Mutations in a minibinder against a RelE/ParE family toxin

The starting design was a 77-residue minibinder that laid two helices against a type II toxin-antitoxin system toxin of the RelE/ParE family, from Pasteurellaceae. All structures and binding outcomes described here were computed, not measured.

Target: MKNWSTNFIPKPVELSLRAQNNINAILDSVYQYTSFVSTPQKLMQEFTVAFERIGLLPKGGRLQDDGTRMTFCRHYRIIYKEFDDKIVIVTVVHSKRRYPQPE

Starting design: MDIERMERILNFIKMAAQLALERLQYVQKSIKKIENGEDPKKAAKEAKRDIEDVKDHIKYIEVLAQMLKKAIEEAAQ

Backbone model:
Amino acid sequence: MKNWSTNFIPKPVELSLRAQNNINAILDSVYQYTSFVSTPQKLMQEFTVAFERIGLLPKGGRLQDDGTRMTFCRHYRIIYKEFDDKIVIVTVVHSKRRYPQPE
Amino acid sequence: MDIERMERILNFIKMAAQLALERLQYVQKSIKKIENGEDPKKAAKEAKRDIEDVKDHIKYIEVLAQMLKKAIEEAAQ
Repeated sequence: MKNWSTNFIPKPVELSLRAQNNINAILDSVYQYTSFVSTPQKLMQEFTVAFERIGLLPKGGRLQDDGTRMTFCRHYRIIYKEFDDKIVIVTVVHSKRRYPQPE
Repeated sequence: MDIERMERILNFIKMAAQLALERLQYVQKSIKKIENGEDPKKAAKEAKRDIEDVKDHIKYIEVLAQMLKKAIEEAAQ
């Protein structure tokens, strides 16, 4: 992405080893449950969009007491931490709660 | 292409606005807790954090809107 201005540079987003393992297990489980390859592919696309959103708007996730931030992708909670030079996705876990719908 | 760039900027504005609206739902819940006396000092602290994040989203929207406006003006020439 070309530099749009010096004040609006997205941070690189990394997946921790735990987050990579979380996502792989989620995608495998979805494939085994549905038996359709397109379903985990669509879910992976949504995770990718969510990670891009996080890089662009690091404060889009809600700040937690432990200094991590939390946002949702469908039924999944994404926990991440902002550092000076990057953002690290720490955990991706299933959540019963959906992100609140806009009114 | 210039059109693709304009559409991308517009989509980023929509994303930032959606995130701000979702954060304001938490602020609304905190206001309810303060009204009901449910740990109002904690609810106020959480609301203030959420409001600061909303201010950041508004700043992003303002920057993106200026970029989109400029891109549209260039495309109309």

On the binder's first helix, F12, M15 and L19 covered a patch formed by target R53, L56 and L57, while R23 hydrogen-bonded to the backbone of target G60 and G61. On the second, R49, D50 and D53 formed salt bridges with target D65, R62 and R69, respectively. Further along, binder Y60, L64 and M67 rested on target L57, F8 and W4. Each mutant was built on and compared with the template, meaning the best design up to that point. Mutations always refer to the binder.

The first mutant combined Q18E, at a position with no steady target contact, and R49K, which altered the partner of target D65. It was disfavored by the calculation and could not be placed reliably on the target. Lysine retains the positive charge, so the loss may reflect its shorter reach, the new acid at position 18, or both.

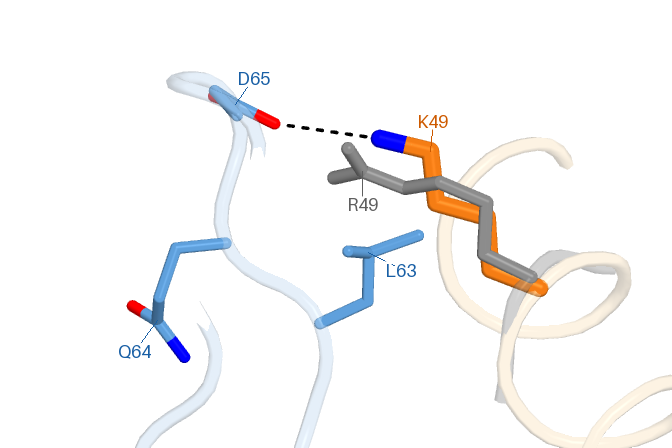
R49K near target L63, Q64 and D65, with the old side chain in gray, the new one in orange and target residues in blue. In every panel, a dashed line is a polar contact in that particular model; the text goes by what most predictions agree on, which may be fewer bonds.

E22Q changed a residue with no lasting contact, and the accompanying H57N replaced a histidine lying against target K59. The pair was expected to reduce affinity, and its binding mode was uncertain. Asparagine may have offered the lysine less surface than the histidine ring did.

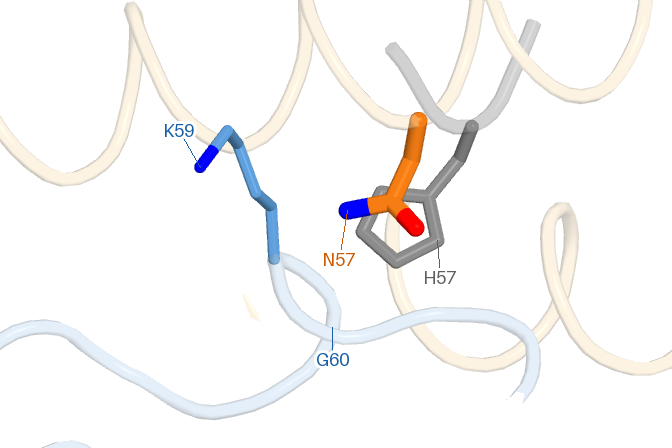
H57N beside target K59 and G60.

M15A shortened a side chain resting on target R53, L56 and L57, while E46Y replaced one that only grazed target R62. Together they were predicted to be harmless, with no clear gain, and the template was retained. A15 kept only faint contact with target R53 and L57, but Y46 lay against target D65 and hydrogen-bonded to it. Binder R8, R49 and Y60 also picked up target E52, L63 and P58, respectively, so gains may have offset the lost packing.

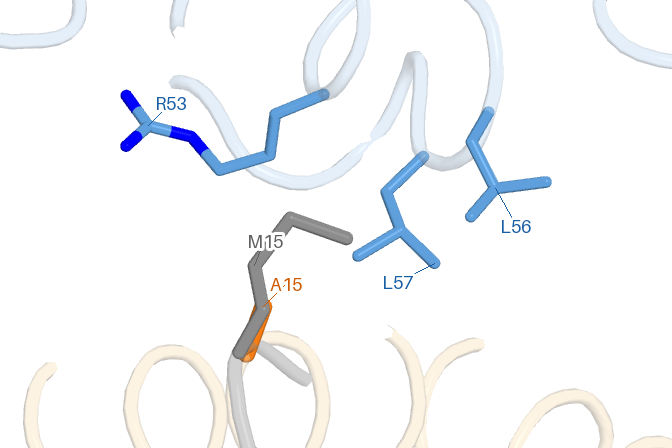
M15A with target R53, L56 and L57.

R23N removed the arginine that bonded to the target's glycine loop and lay along target R62, and R49D reversed the charge facing target D65. This mutant underperformed badly in silico, with no dependable pose. Asparagine was probably too short to reach the loop, and aspartate may have repelled the target's acid.

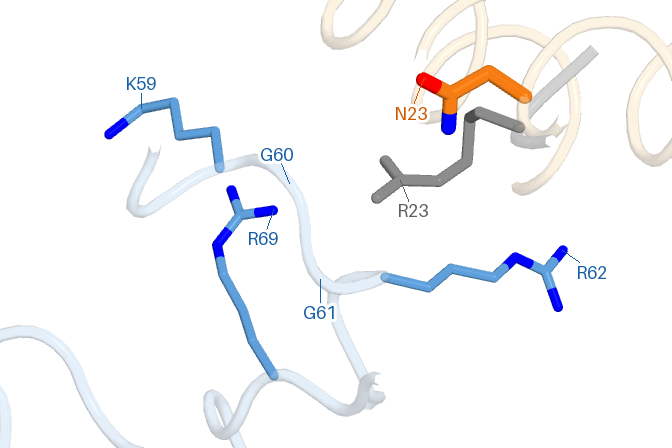
R23N near target K59, G60, G61, R62 and R69, with the mutant overlaid on the template's pose.

I9F, at a position without steady contact, was paired with L19D, which replaced a leucine touching target L57. The combination was computed to be unfavorable, and its placement was unresolved. Burying a carboxylate against leucine is costly, which makes L19D the likelier cause.

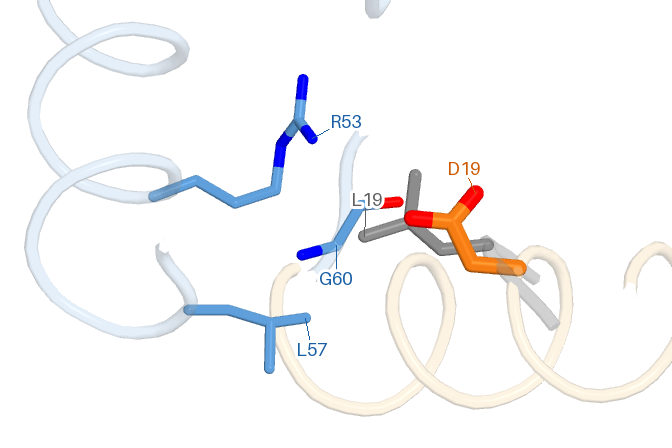
L19D with target R53, L57 and G60.

K29E reversed a charge that had no steady partner, and R49L removed the salt bridge to target D65. The calculation disfavored the mutant and gave no convincing complex. Leucine cannot pair with an acid, but the two effects could not be separated.

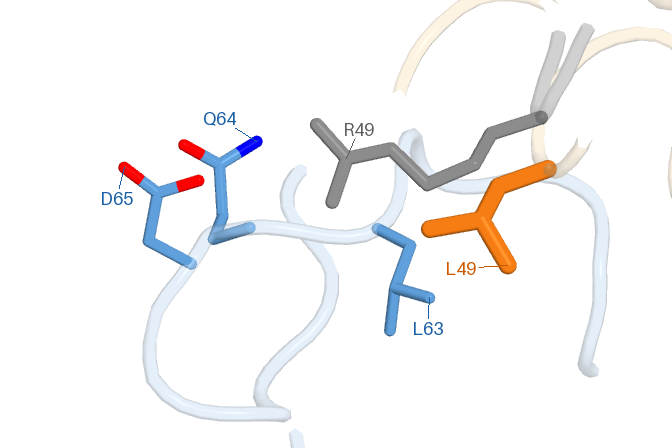
R49L near target L63, Q64 and D65.

F12L replaced the ring resting on target L56, alongside E22M at a position lacking regular contact. These were predicted to be harmful, leaving the binding mode in doubt. Leucine may have filled the hydrophobic site less completely than phenylalanine.

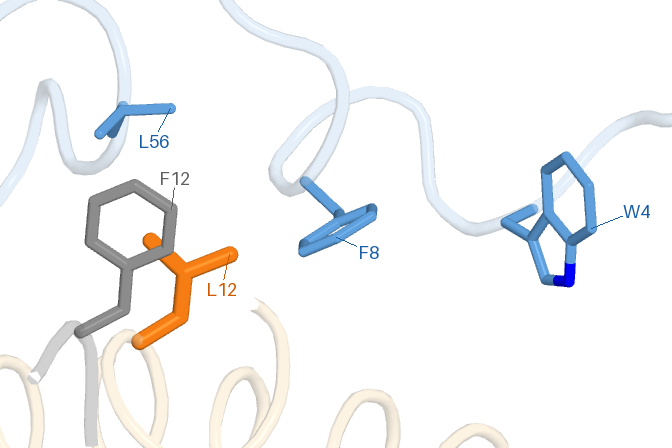
F12L among target W4, F8 and L56.

L19M and Y60N changed residues on different helices that both touched target L57. The mutant was strongly favored by the calculation and became the template. M19 kept that contact and extended to target R53 and G60, N60 lay against target F8 as well as L57, and binder H57 gained a hydrogen bond to the backbone of target K59. A longer, flexible side chain on one helix and a smaller one on the other plausibly let the binder seat more closely, though neither was tested alone.

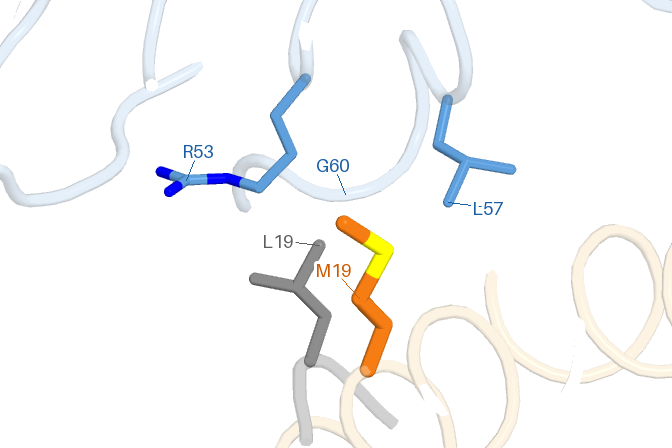
L19M with target R53, L57 and G60.

E46D shortened a residue in marginal contact with target R62, and N60Q lengthened the one lying on target F8 and L57. A large reduction in affinity was expected, and no trustworthy pose emerged. If position 60 was responsible, the site may have suited the compact asparagine better than either glutamine or tyrosine.

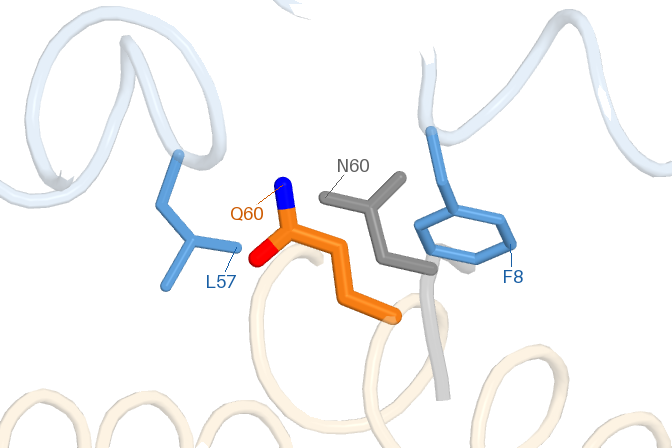
N60Q beside target F8 and L57.

R8Q altered a residue without a steady partner, while D53N neutralized the acid paired with target R69. The result was computed to be highly unfavorable, with no well-defined complex. Asparagine preserves the shape of aspartate, so the lost charge was a likely cause.

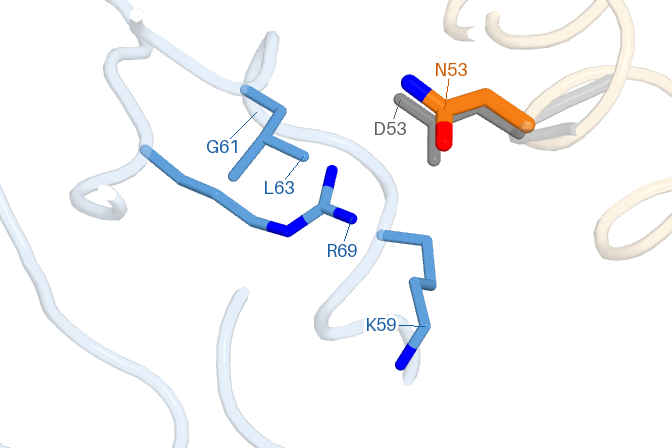
D53N near target K59, G61, L63 and R69, with the mutant overlaid on the template's pose.

F12Y added a hydroxyl to the ring on target L56. It came with R23S, which truncated the arginine that in this template bonded to the backbone of target K59 and G60. The mutant fell far short of the template in silico and adopted a different pose. Y12 now lay on target V49, A50 and C73 and hydrogen-bonded to target R53 and the F72 backbone, while S23 had no steady contact. The new bonds apparently did not compensate for leaving the original arrangement.

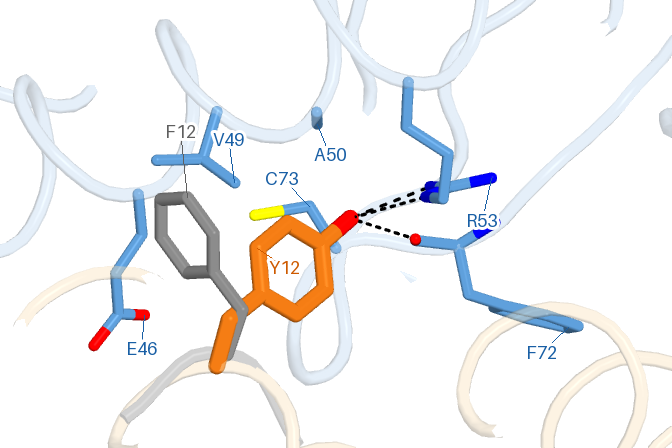
F12Y with target E46, V49, A50, R53, F72 and C73, with the template overlaid on the mutant's pose.

M19S shrank the side chain spanning target R53, L57 and G60, and M67Y replaced a methionine now resting on target F8. They were predicted to be very harmful, and the binder had no reliable placement. Serine probably left target L57 poorly covered, while a rigid ring at position 67 may have fitted badly.

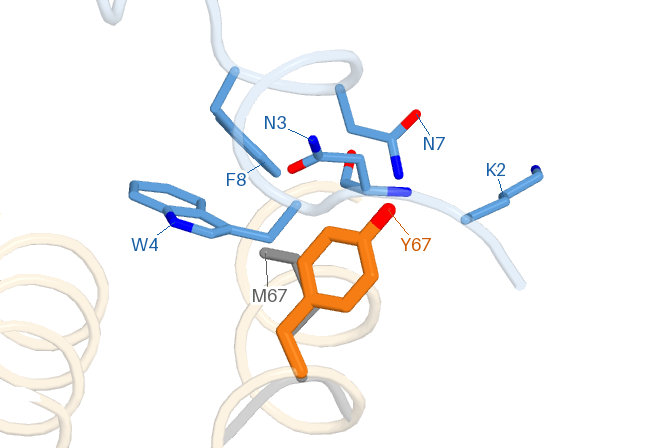
M67Y near target K2, N3, W4, N7 and F8, with the mutant overlaid on the template's pose.

M67Y was next paired with R49M, replacing an arginine that touched target L63, bonded to the Q64 backbone and bridged to D65. The calculation strongly disfavored this mutant, whose pose was also uncertain. The shared tyrosine came under suspicion, although both of its partner mutations could have done damage themselves.

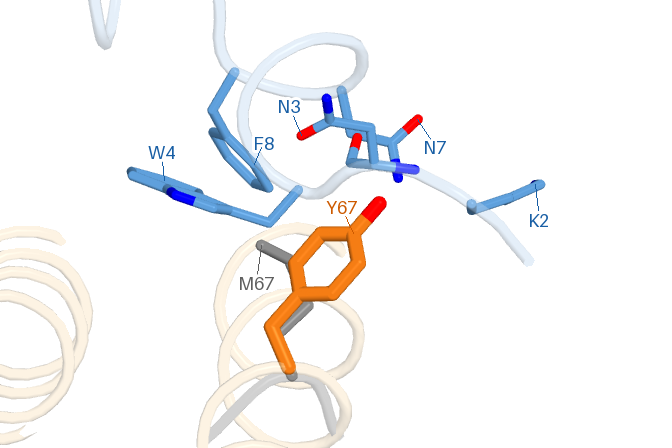
M67Y and target K2, N3, W4, N7 and F8, with this mutant overlaid on the template's pose.

F12Y, at the contact with target L56, was then combined with D50S, which removed the salt bridge to target R62. Affinity was expected to drop sharply, and the pose shifted. S50 held no steady contact, while Y12 lay on target E46, V49, A50 and C73 and again bonded to target R53 and the F72 backbone. The recurrence suggested that the hydroxyl drew the ring toward different partners.

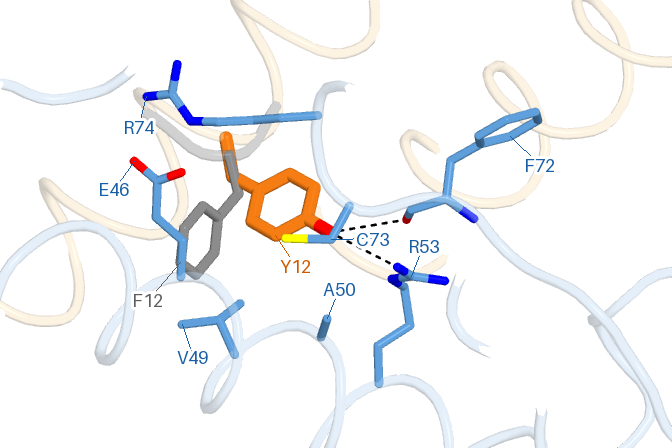
F12Y with target E46, V49, A50, R53, F72, C73 and R74, with the template overlaid on the mutant's pose.

R23F and R49A replaced the arginines engaging the target's glycine loop and its L63 to D65 segment, respectively. The mutant underperformed by a wide margin in silico and lacked a credible pose. Neither new side chain could donate the hydrogen bonds that arginine had supplied.

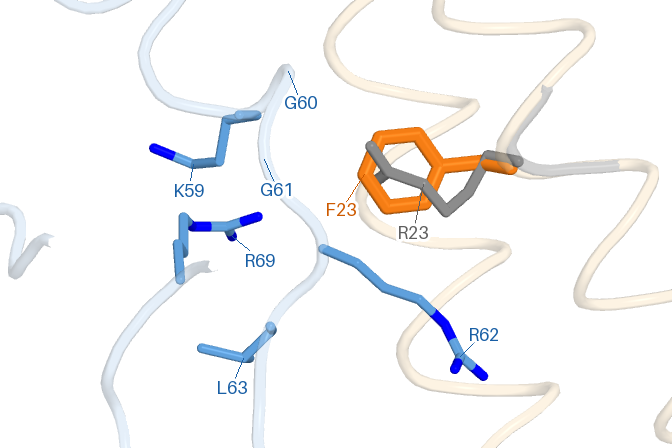
R23F near target K59, G60, G61, R62, L63 and R69, with the mutant overlaid on the template's pose.

I9L changed a residue without steady contact, and R23Q put a neutral amide in place of the arginine on the glycine loop. This was computed to be very unfavorable, with the complex poorly defined. Given how conservative I9L was, the result pointed to a need for arginine's reach and hydrogen-bond donors, despite the like charge of nearby target R69.

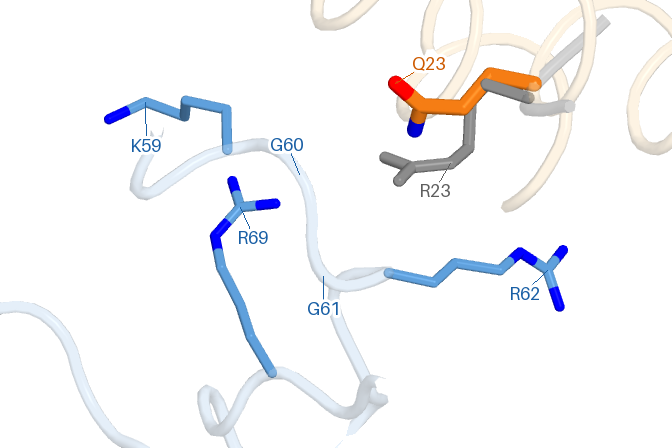
R23Q near target K59, G60, G61, R62 and R69, with the mutant overlaid on the template's pose.

F12W enlarged the ring on target L56, while R23Y put an aromatic residue at the loop contact. The pair was heavily disfavored by the calculation, and no pose was convincing. Tryptophan may have been too bulky, and tyrosine probably could not reproduce arginine's backbone bonds.

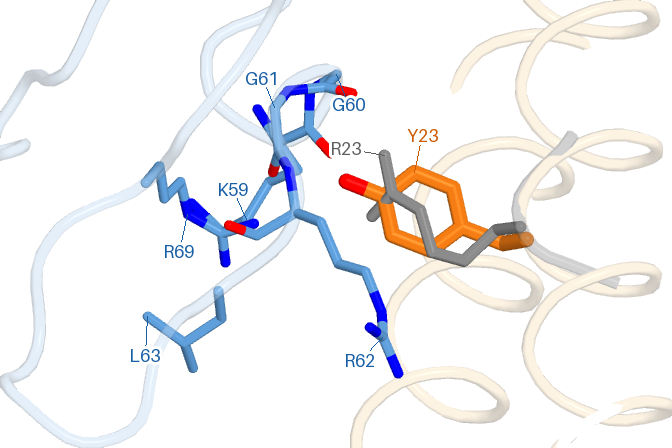
R23Y near target K59, G60, G61, R62, L63 and R69, with the mutant overlaid on the template's pose.

M19Y replaced the methionine across target R53, L57 and G60, and R49N shortened the arginine engaging target L63, Q64 and D65. The mutant was expected to enhance affinity and became the template. Y19 still covered target L57 and G60 and added a hydrogen bond to target R53, whereas N49 retained only target L63. The tyrosine plausibly drove the gain, though it was not isolated. The salt bridge from position 49 was dispensable here, so its loss was not a sufficient explanation for the earlier setbacks.

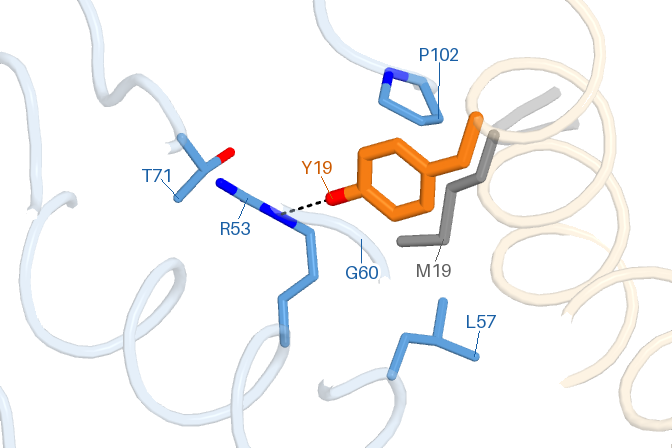
M19Y with target R53, L57, G60, T71 and P102.

R5E changed a residue that only brushed target W4, and K33R one with no steady contact. This mutant outperformed the template in silico and replaced it. E5 lay against target W4 and hydrogen-bonded to it, while R33 still had no regular partner. Binder I9 and F12 also gained target W4, and F12 reached target L57, suggesting that the first helix had closed more snugly around the tryptophan.

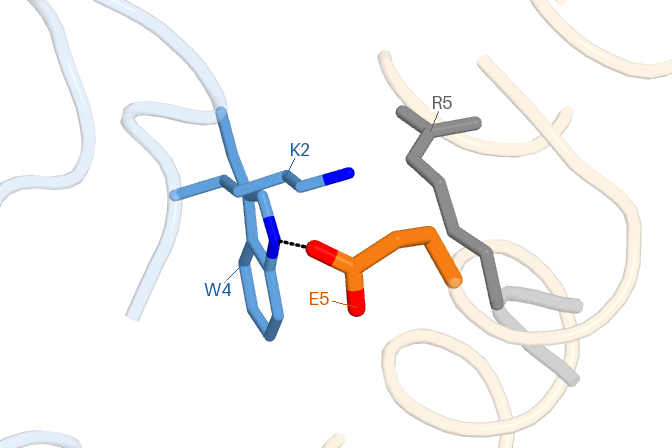
R5E beside target K2 and W4.

That mutant was the best design overall, carrying R5E, L19Y, K33R, R49N and Y60N relative to the start. It was strongly favored over the starting design by the calculation, and its interface was predicted with confidence.

Final design: MDIEEMERILNFIKMAAQYALERLQYVQKSIKRIENGEDPKKAAKEAKNDIEDVKDHIKNIEVLAQMLKKAIEEAAQ

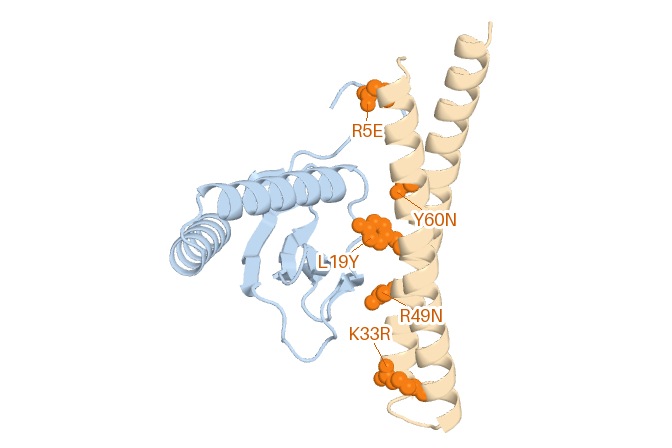
The final complex, with the target in pale blue, the binder in pale orange and side chains that differ from the start as orange spheres.

The predictions favored a binder that covered the target's hydrophobic surface at W4, F8, L56 and L57. On the binder, this meant phenylalanine at 12, a large side chain at 19 (methionine or, in the best design, tyrosine bonded to target R53), and compact asparagine at 60. Binder E5, I9, L64 and M67 surrounded target W4. At the polar end, the predictions favored R23 for the glycine-loop backbone, H57 against target K59, and acids at 50 and 53 facing target R62 and R69. Position 15 tolerated alanine in one pairing, and position 49 accepted asparagine, with binder K42 pairing with target D65 in the final model.

The changes to avoid, by the same predictions, were replacing R23 or F12, putting a small polar or acidic residue at 19, neutralizing D50 or D53, and introducing glutamine at 60 or tyrosine at 67. Because every mutant carried two mutations, these preferences remained inferences, best supported at positions 12 and 23, where several different replacements were all disfavored.